Side-chain variants of a minibinder against a Celeribacter Hpt domain

A methionine stands out on the helical surface of the target, an Hpt domain-containing protein from Celeribacter, and side chains from the second and third helices of a 93-residue minibinder gather around it. All structures and binding outcomes described here are computed, not measured.

Target sequence: MSDPMEDLPYEDRIAHIRLRFVDSLAERFEEIRTALKSAPEEGTRDSHVRTIHRLFHDMAGSAAMLEIEVLESAVRPAVHIAERVDAAQSELTDVEKHELDAIIEQAQAVAVQLKEQFRPT

Starting binder sequence: NLKEEVDKEAKKVFKEMEEEHEKIVKELKKEHPDQNVEEILFENMKPFLDDLAESIDELKEMAKEGKLSIKKFVKMLRKAAKKFIEGQKSAFN

Folding the sequences together gives this model.
């Protein structure tokens, strides 16, 4: 018995996979918030907006694959905002930054709730 | 046998993803001839691919053990593939 995951029932194995993903979110949200505070560089595409867009999109994609609908729904508005600004090759406005920060706060609350839901017994 | 069927279905999904990726690269090269399209897409999607690989391997093992149906495994893979394709085009616009 070298891999304890092999002995678990389906629901416990799925919960472990989901928990590992959810546990990773705090670091990703911190990375996004750091990018939100960074000044854009003139003369090059604002790599911070592209980075923010990628991070939100990756969260949504992982949540979709793992069928964590509440998390995908919580992050989806942020994907749309970041996608629009990224496509326009522009900077986030203060209003958009506040919107993204509020979405992160909501998604963090969802993540806390999911950790308890996916916790092994 | 079940292990061969799981591997076959996973390869089919990944082949479809690769075909869509190639179409997007060709299209983006026409739209952005000044840019290294392959490099930009790789750097944009690498964190996503790295995060998913471990989870996909675990789901595939569950399917090979019969603890996850092949139909469900393929459905989960196709959800990830859909997001991957959507993200590639968004990286440039």
């Amino acid at each position: 018995m070298s891999d304890p995951m092999e002995d678990l029932p389906y629901e416990d194995r799925i919960a472990h996979i989901r928990l590992r993903f959810v546990d990773s979110l705090a670091e990703r949200f911190e990375e996004i918030r750091t990018a939100l505070k960074s000044a854009p560089e003139e003369g090059t595409r604002d790599s911070h907006v592209r980075t923010i867009h990628r991070l939100f999109h990756d969260m949504a994609g992982s949540a979709a694959m793992l069928e964590i609908e509440v998390l995908e729904s919580a992050v989806r508005p942020a994907v749309h905002i970041a996608e629009r600004v990224d496509a326009a090759q522009s900077e986030l406005t203060d209003v958009e930054k506040h919107e993204l920060d509020a979405i992160i706060e909501q998604a963090q609350a969802v993540a806390v709730q999911l950790k308890e839901q996916f916790r092994p017994t | 046998n079940l292990k061969e069927e799981v591997d076959k279905e996973a390869k089919k999904v990944f082949k479809e993803m690769e075909e869509e990726h190639e179409k997007i690269v060709k299209e983006l090269k026409k739209e952005h001839p000044d840019q290294n399209v392959e490099e930009i897409l790789f750097e944009n999607m690498k964190p996503f691919l790295d995060d998913l690989a471990e989870s996909i391997d675990e789901l595939k093992e569950m399917a090979k053990e019969g603890k996850l149906s092949i139909k469900k495994f393929v459905k989960m893979l196709r959800k990830a593939a859909k997001k991957f394709i959507e993200g590639q085009k968004s990286a440039f616009n």

This methionine, target Met65, shares a helix with His57, Gly61 and Ala64, and charged target residues such as Arg20, Asp58 and Glu67 also line the site. Every mutation is in the binder, and each candidate is made from, and compared with, the best design so far. Mutations are carried forward only where stated.

Candidate 1 has tyrosine in place of Glu58, which lies against target Ile17 and forms a salt bridge with target Arg20, and leucine in place of Met76, which contacts target Met65. It ranks far lower. No reliable pose emerges, so the lost charge pair is only a possible cause, and neither mutation can be singled out.

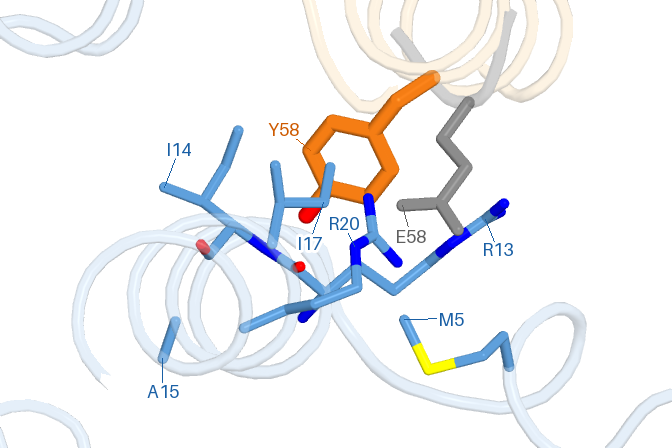
Tyrosine in place of binder Glu58, overlaid on the earlier pose near target Ile17 and Arg20, with the old side chain gray, the new one orange and target residues blue. Each close-up shows one of several predicted models, with close polar atoms joined by dashes; the text follows the consensus of the predictions, so the two can differ.

Candidate 2 combines asparagine in place of Glu43, which grazes target Arg54, with histidine in place of Glu58, the partner of target Arg20. The pair is predicted to destabilize the complex greatly. Again the binder cannot be placed with confidence; removing acidic groups that face arginines may be responsible.

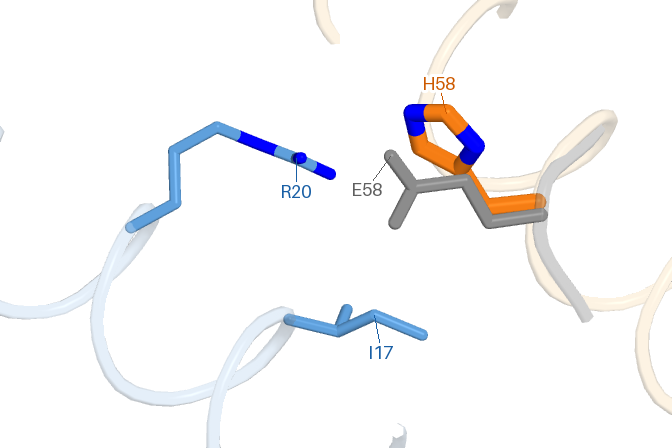
Histidine in place of binder Glu58, overlaid on the earlier pose beside target Ile17 and Arg20.

Candidate 3 has valine in place of Lys83, a third-helix residue that touches target Gly61 and Ala64, pairs with target Glu72 and hydrogen-bonds through its backbone to target His57. It ranks far higher and becomes the best design so far. Valine rests against target His57 and Gly61, and binder Glu86 gains a hydrogen bond to that histidine, although some packing along the second helix is lost. Glycine leaves the target helix exposed, and a short, branched, nonpolar group probably covers it better than a long charged one.

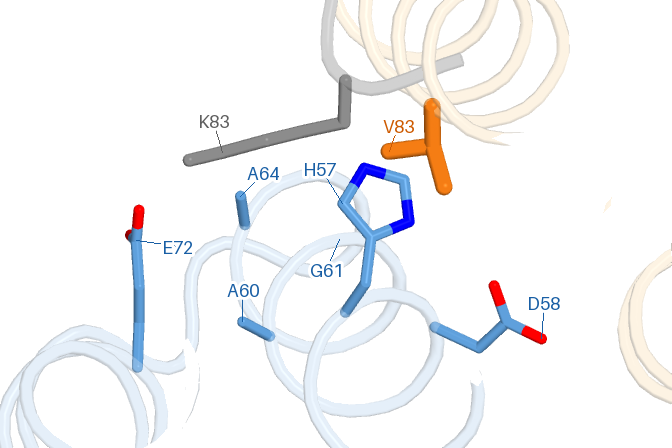
Valine in place of binder Lys83, with target His57, Gly61, Ala64 and Glu72.

Candidate 4 carries isoleucine in place of Met62, which contacts target Tyr10 and Arg13, and glutamine in place of Lys67, a loop residue that bonds to the backbone of target Glu6 and Leu8 close to target Arg13. Together they are predicted to stabilize the complex, and both are kept. Isoleucine retains the same partners, while glutamine hydrogen-bonds to target Arg13 and the target Leu8 backbone. Trading charge repulsion for a hydrogen bond plausibly helps, though neither mutation is tested alone.

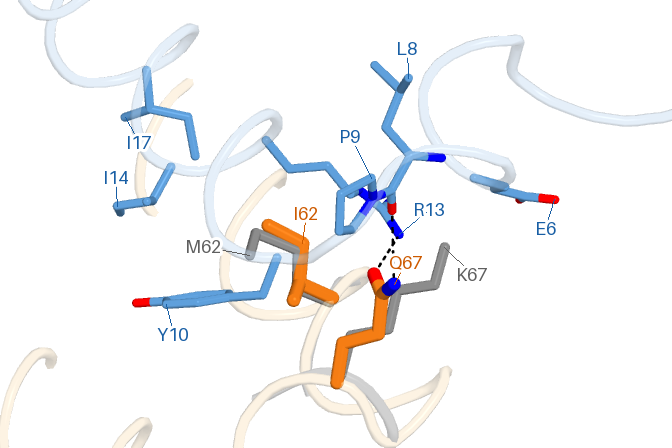
Isoleucine and glutamine in place of binder Met62 and Lys67, with target Glu6, Leu8, Tyr10 and Arg13.

Candidate 5 puts lysine in place of Glu58, which meets target Ile17 and Arg20. The design ranks lower. Lysine still touches the isoleucine but sets a positive charge beside the arginine, so the likely cost is a salt bridge turned into a repulsion.

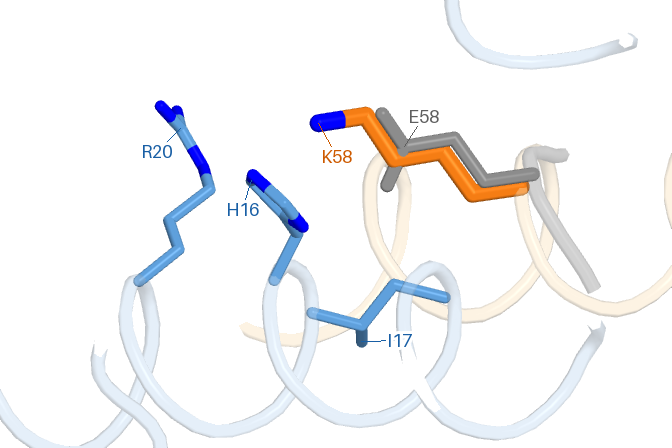
Lysine in place of binder Glu58, with target His16, Ile17 and Arg20.

Candidate 6 has tryptophan in place of Gln67, which hydrogen-bonds to target Leu8 and Arg13, and asparagine in place of Val83, which covers target His57 and Gly61. This combination is predicted to destabilize the complex. Tryptophan leans on target Tyr10 without the loop's hydrogen bonds, while asparagine keeps valine's neighbors and bonds to the histidine. Either the lost loop bonds or the partial burial of a polar amide could account for the result.

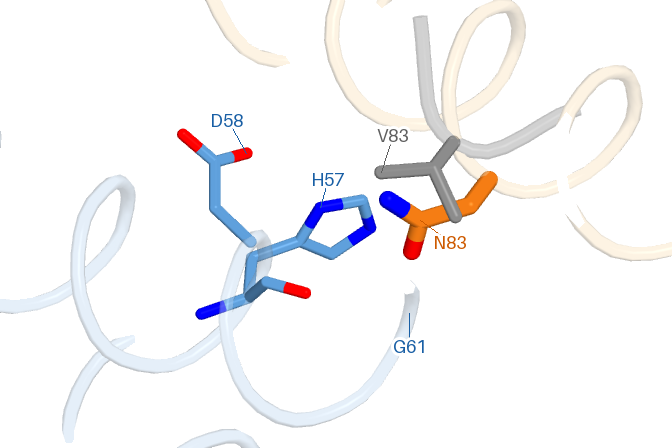
Asparagine in place of binder Val83, with target His57, Asp58 and Gly61.

Candidate 7 introduces threonine in place of Val83, over target His57 and Gly61, and tyrosine in place of Glu86, which hydrogen-bonds to target His57. Its rank is essentially unchanged. Threonine, shaped much like valine, preserves the packing and adds a backbone hydrogen bond to the histidine. Tyrosine lies against target His57 and Glu83 and bonds to the latter, perhaps replacing what glutamate supplied.

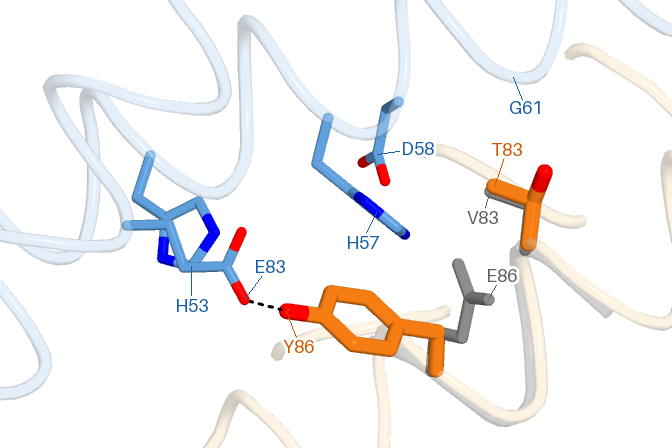
Threonine and tyrosine in place of binder Val83 and Glu86, with target His57, Gly61 and Glu83.

Candidate 8 has only tyrosine in place of Glu86, the hydrogen-bond partner of target His57. It ranks lower. Here the ring finds no lasting target contact, so a bond is given up for nothing. The comparison suggests that threonine at binder position 83 offsets this cost in candidate 7, possibly by letting the ring settle.

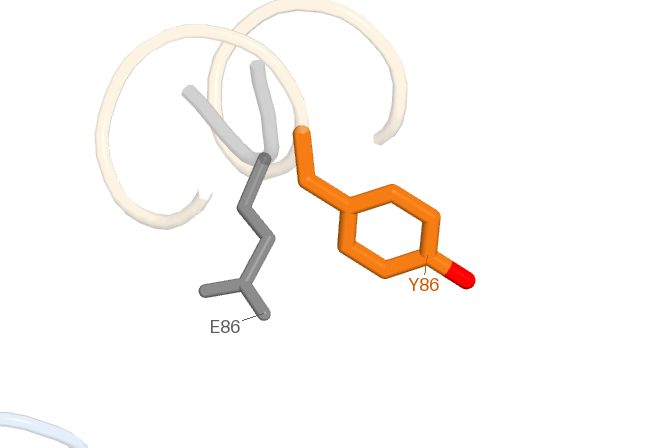
Tyrosine in place of binder Glu86, with the earlier binder overlaid on the new pose and no target residue near enough to draw.

Candidate 9 pairs aspartate in place of Glu58, beside target Ile17 and Arg20, with phenylalanine in place of Leu68, a loop residue against target Tyr10. The two are predicted to destabilize the complex severely. Both new residues keep the old contacts, including the salt bridge, but binder Gln67 loses its bond to the target Leu8 backbone. A shorter acid or a bulkier loop may strain the fit, though the contacts hardly explain so large an effect.

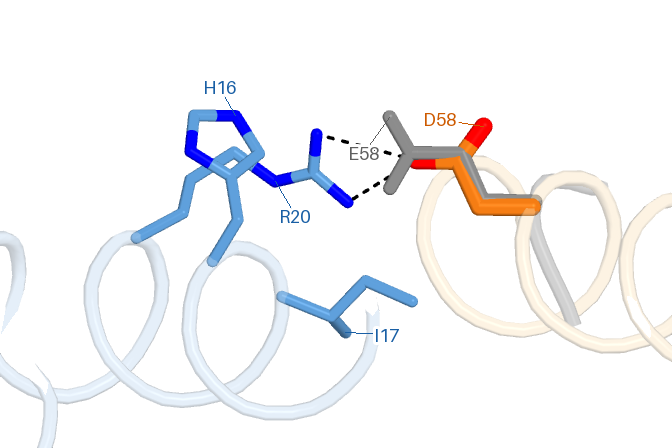
Aspartate in place of binder Glu58, with target His16, Ile17 and Arg20.

Candidate 10 has serine in place of Pro47, which sits in the second helix and only brushes target Arg54. The mutation is predicted to stabilize the complex and is carried forward. Serine settles against that arginine and hydrogen-bonds to target Asp58. Among other shifts, binder Phe48 moves from target Asp58 to target His57, and binder Gln35 and Ile40 reach target Gln89 and Arg50, respectively. The new hydroxyl probably helps, as may the removal of a proline, which interrupts helical hydrogen bonding.

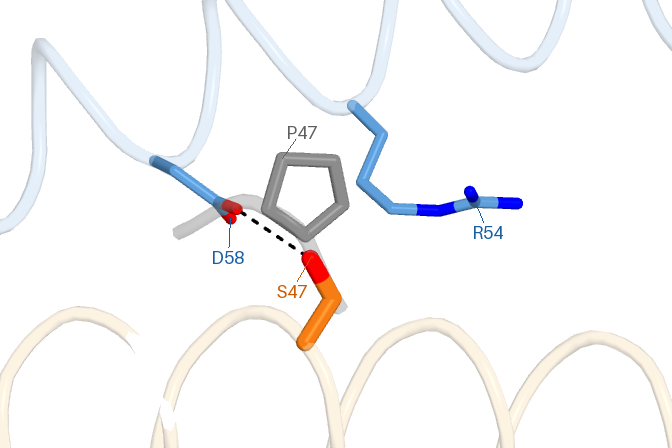
Serine in place of binder Pro47 near target Arg54 and Asp58, with the earlier binder overlaid on the new pose.

Candidate 11 puts asparagine in place of Lys79, which touches target Ala64 and forms a salt bridge with target Glu67. It ranks about level with the best design so far. Asparagine bonds to the alanine's backbone, and binder Lys75 takes over the salt bridge, which may explain the even exchange.

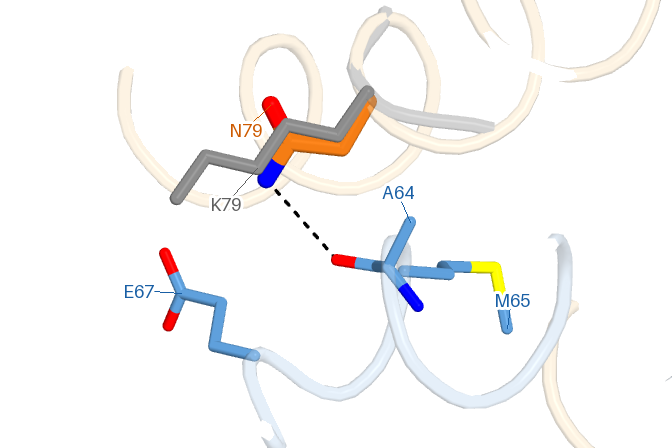
Asparagine in place of binder Lys79, with target Ala64, Met65 and Glu67.

Candidate 12 carries methionine in place of Ile40, a second-helix residue against target Arg50. The result ranks lower. Methionine keeps that contact, while farther away binder Val83 loses its packing with target His57 and binder Ser90 gains a hydrogen bond to target Glu83. The longer, more flexible side chain may seat the binder a little differently.

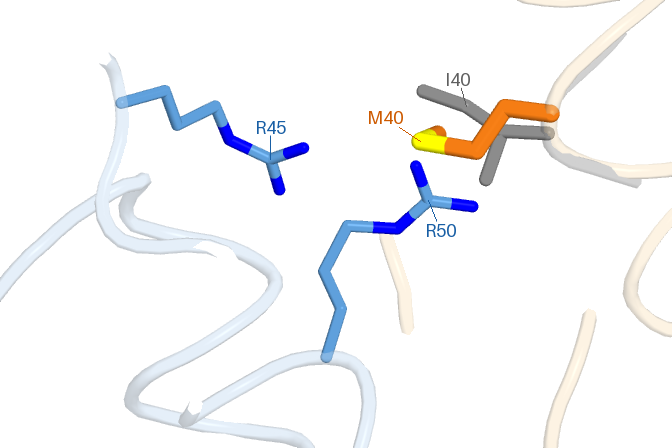
Methionine in place of binder Ile40, with target Arg45 and Arg50.

Candidate 13 has glutamate in place of Asp51, which pairs with target Arg28, hydrogen-bonds to target Ser62 and lies near the like-charged target Asp58. Predicted stability scarcely moves. Glutamate keeps the salt bridge and sheds both the serine bond and the close repulsion, changes that may cancel.

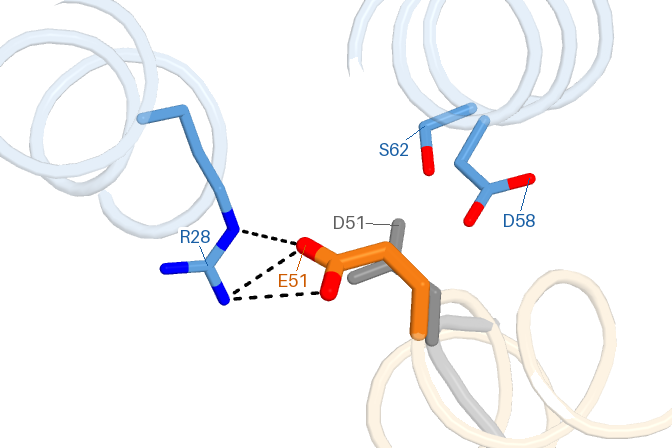
Glutamate in place of binder Asp51, with target Arg28, Asp58 and Ser62.

Candidate 14 introduces valine in place of Leu59, which spans target Ile17 and Met65. The ranking stays about the same. The smaller side chain only skims these residues, suggesting that leucine's full reach is not essential here.

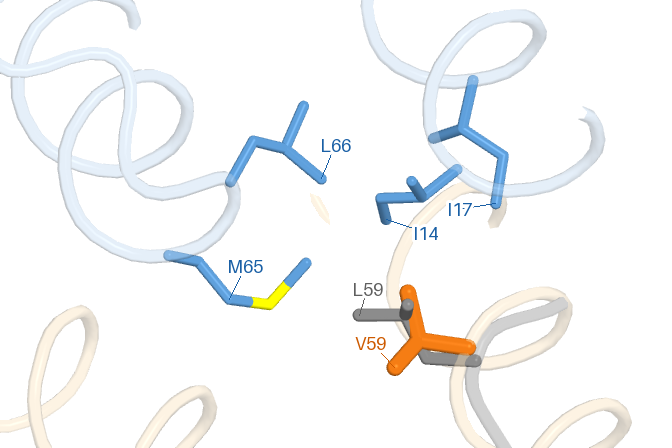
Valine in place of binder Leu59, with target Ile14, Ile17, Met65 and Leu66.

Candidate 15 combines arginine in place of Gln35, a loop residue bonded to target Gln89, with tyrosine in place of Lys79, which meets target Ala64 and Glu67. The pair is predicted neither to stabilize nor to destabilize the complex appreciably. Arginine keeps the bond and adds another to the target Ala87 backbone, but approaches the like-charged target Arg50. Tyrosine preserves lysine's packing without its salt bridge, so gains and losses may balance.

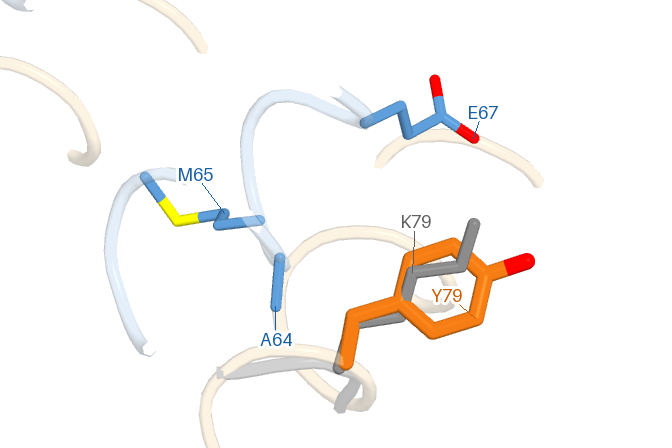
Tyrosine in place of binder Lys79, with target Ala64, Met65 and Glu67.

Candidate 16 has tryptophan in place of Glu86, which by now makes only glancing contact with target Glu83. It ranks much the same. The indole lies against target His80 and Glu83, but binder Val83 loses its packing with target His57, possibly offsetting the added surface.

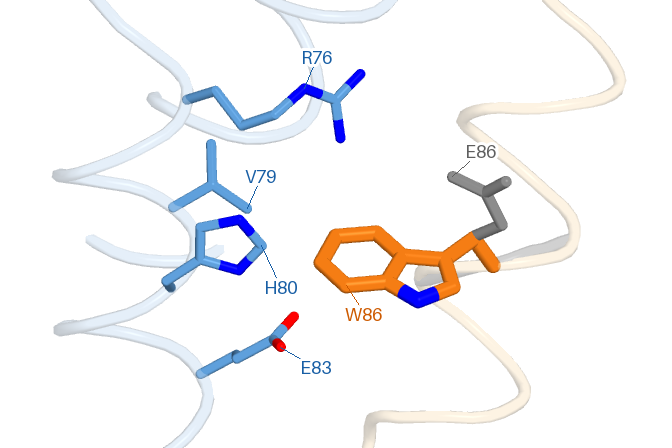
Tryptophan in place of binder Glu86, with target His80 and Glu83.

Candidate 17 puts glutamine in place of Lys72, a third-helix residue salt-bridged to target Glu67. No clear change in stability is predicted. Glutamine hydrogen-bonds to the same carboxylate, so a neutral donor appears sufficient.

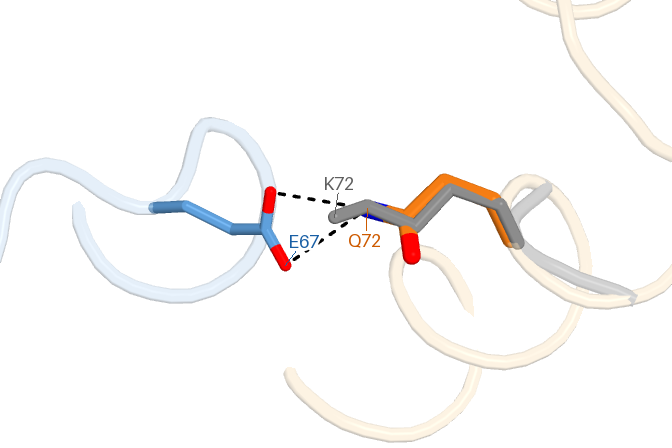
Glutamine in place of binder Lys72, with target Glu67.

Candidate 18 carries glutamate in place of Lys72, the partner of target Glu67, and arginine in place of Val83, which now covers target His57, Ala60 and Gly61. It ranks far lower. The pose shifts, with the new glutamate pairing with target Arg13 and the new arginine with target Glu67, while binder Gln35, Ile40 and Ser47 lose contacts. The charge reversal, the long side chain or both probably displace the binder, and the new salt bridges do not compensate.

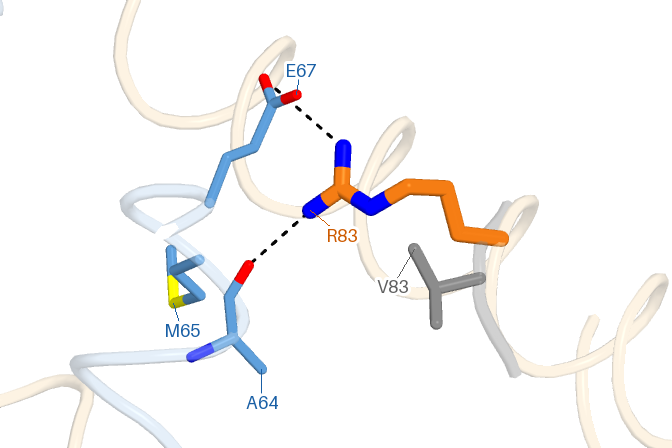
Arginine in place of binder Val83 near target Ala64, Met65 and Glu67, with the earlier binder overlaid on the new pose.

Candidate 19 has phenylalanine in place of Leu52, which contacts target Ser62 and Met65, and isoleucine in place of Val83, over target His57, Ala60 and Gly61. These mutations are predicted to destabilize the complex. Isoleucine keeps valine's contacts and phenylalanine extends onto target Gly61, but binder Phe48 leaves target His57 and Gly61, and binder Ser47 trades its bond to target Asp58 for one to target Arg54. Crowding by either larger residue is a plausible cause.

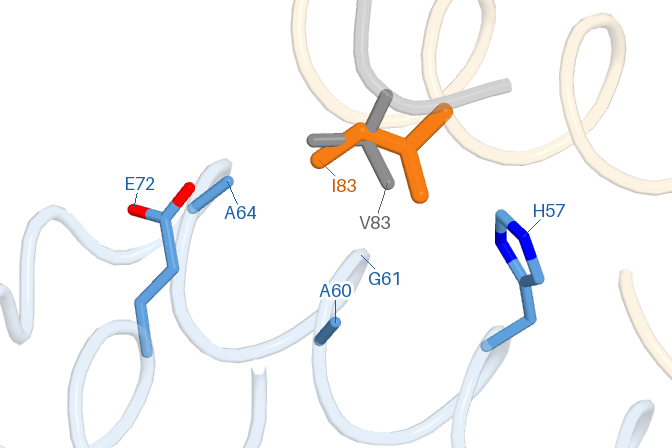
Isoleucine in place of binder Val83, with target His57, Ala60, Gly61 and Ala64.

The best design overall is candidate 10, which carries Ser47, Ile62, Gln67 and Val83. It ranks far higher than the starting design, and its interface is modelled with confidence.

Final binder sequence: NLKEEVDKEAKKVFKEMEEEHEKIVKELKKEHPDQNVEEILFENMKSFLDDLAESIDELKEIAKEGQLSIKKFVKMLRKAAKVFIEGQKSAFN

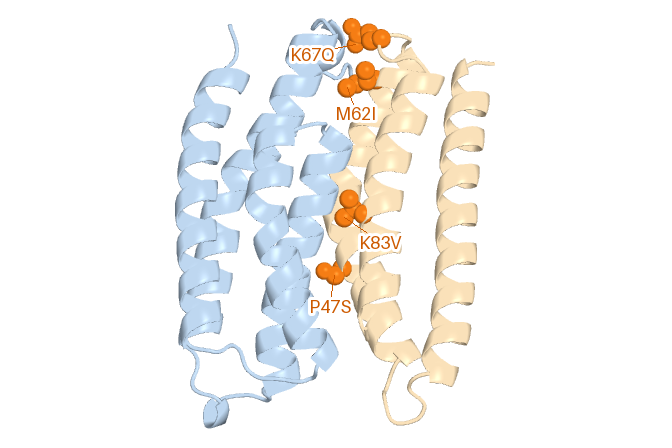
The whole final complex, with the target pale blue, the binder pale orange and the side chains that differ from the start as orange spheres.

The predictions favor a binder that lays a compact, branched side chain over target His57 and Gly61. Valine at binder position 83 gives the largest predicted gain, and threonine appears tolerated. They also favor glutamate at binder position 58 opposite target Arg20, and serine rather than proline at position 47 beside target Asp58. Near target Tyr10 and Arg13, nonpolar Ile62 and neutral, hydrogen-bonding Gln67 on the binder are favored as a pair. Binder Leu52, Ile56, Leu59, Met76 and Ala80 form a nonpolar cradle for target Met65, although only Leu59 is varied alone, and it can shrink to valine. Binder position 51 accepts either acid, and positions 72 and 79 each accept a neutral amide.

The predictions disfavor a positive charge facing target Arg20, a long basic side chain at binder position 83, methionine at position 40 and tyrosine on its own at position 86. Every candidate that replaces binder Glu58 ranks lower, as do those that put aromatic bulk at positions 52, 67 or 68, though most of that evidence comes from paired mutations. Added contacts are not enough in themselves, and the favored side chains are those that fit their patch of the target while leaving the overall pose intact.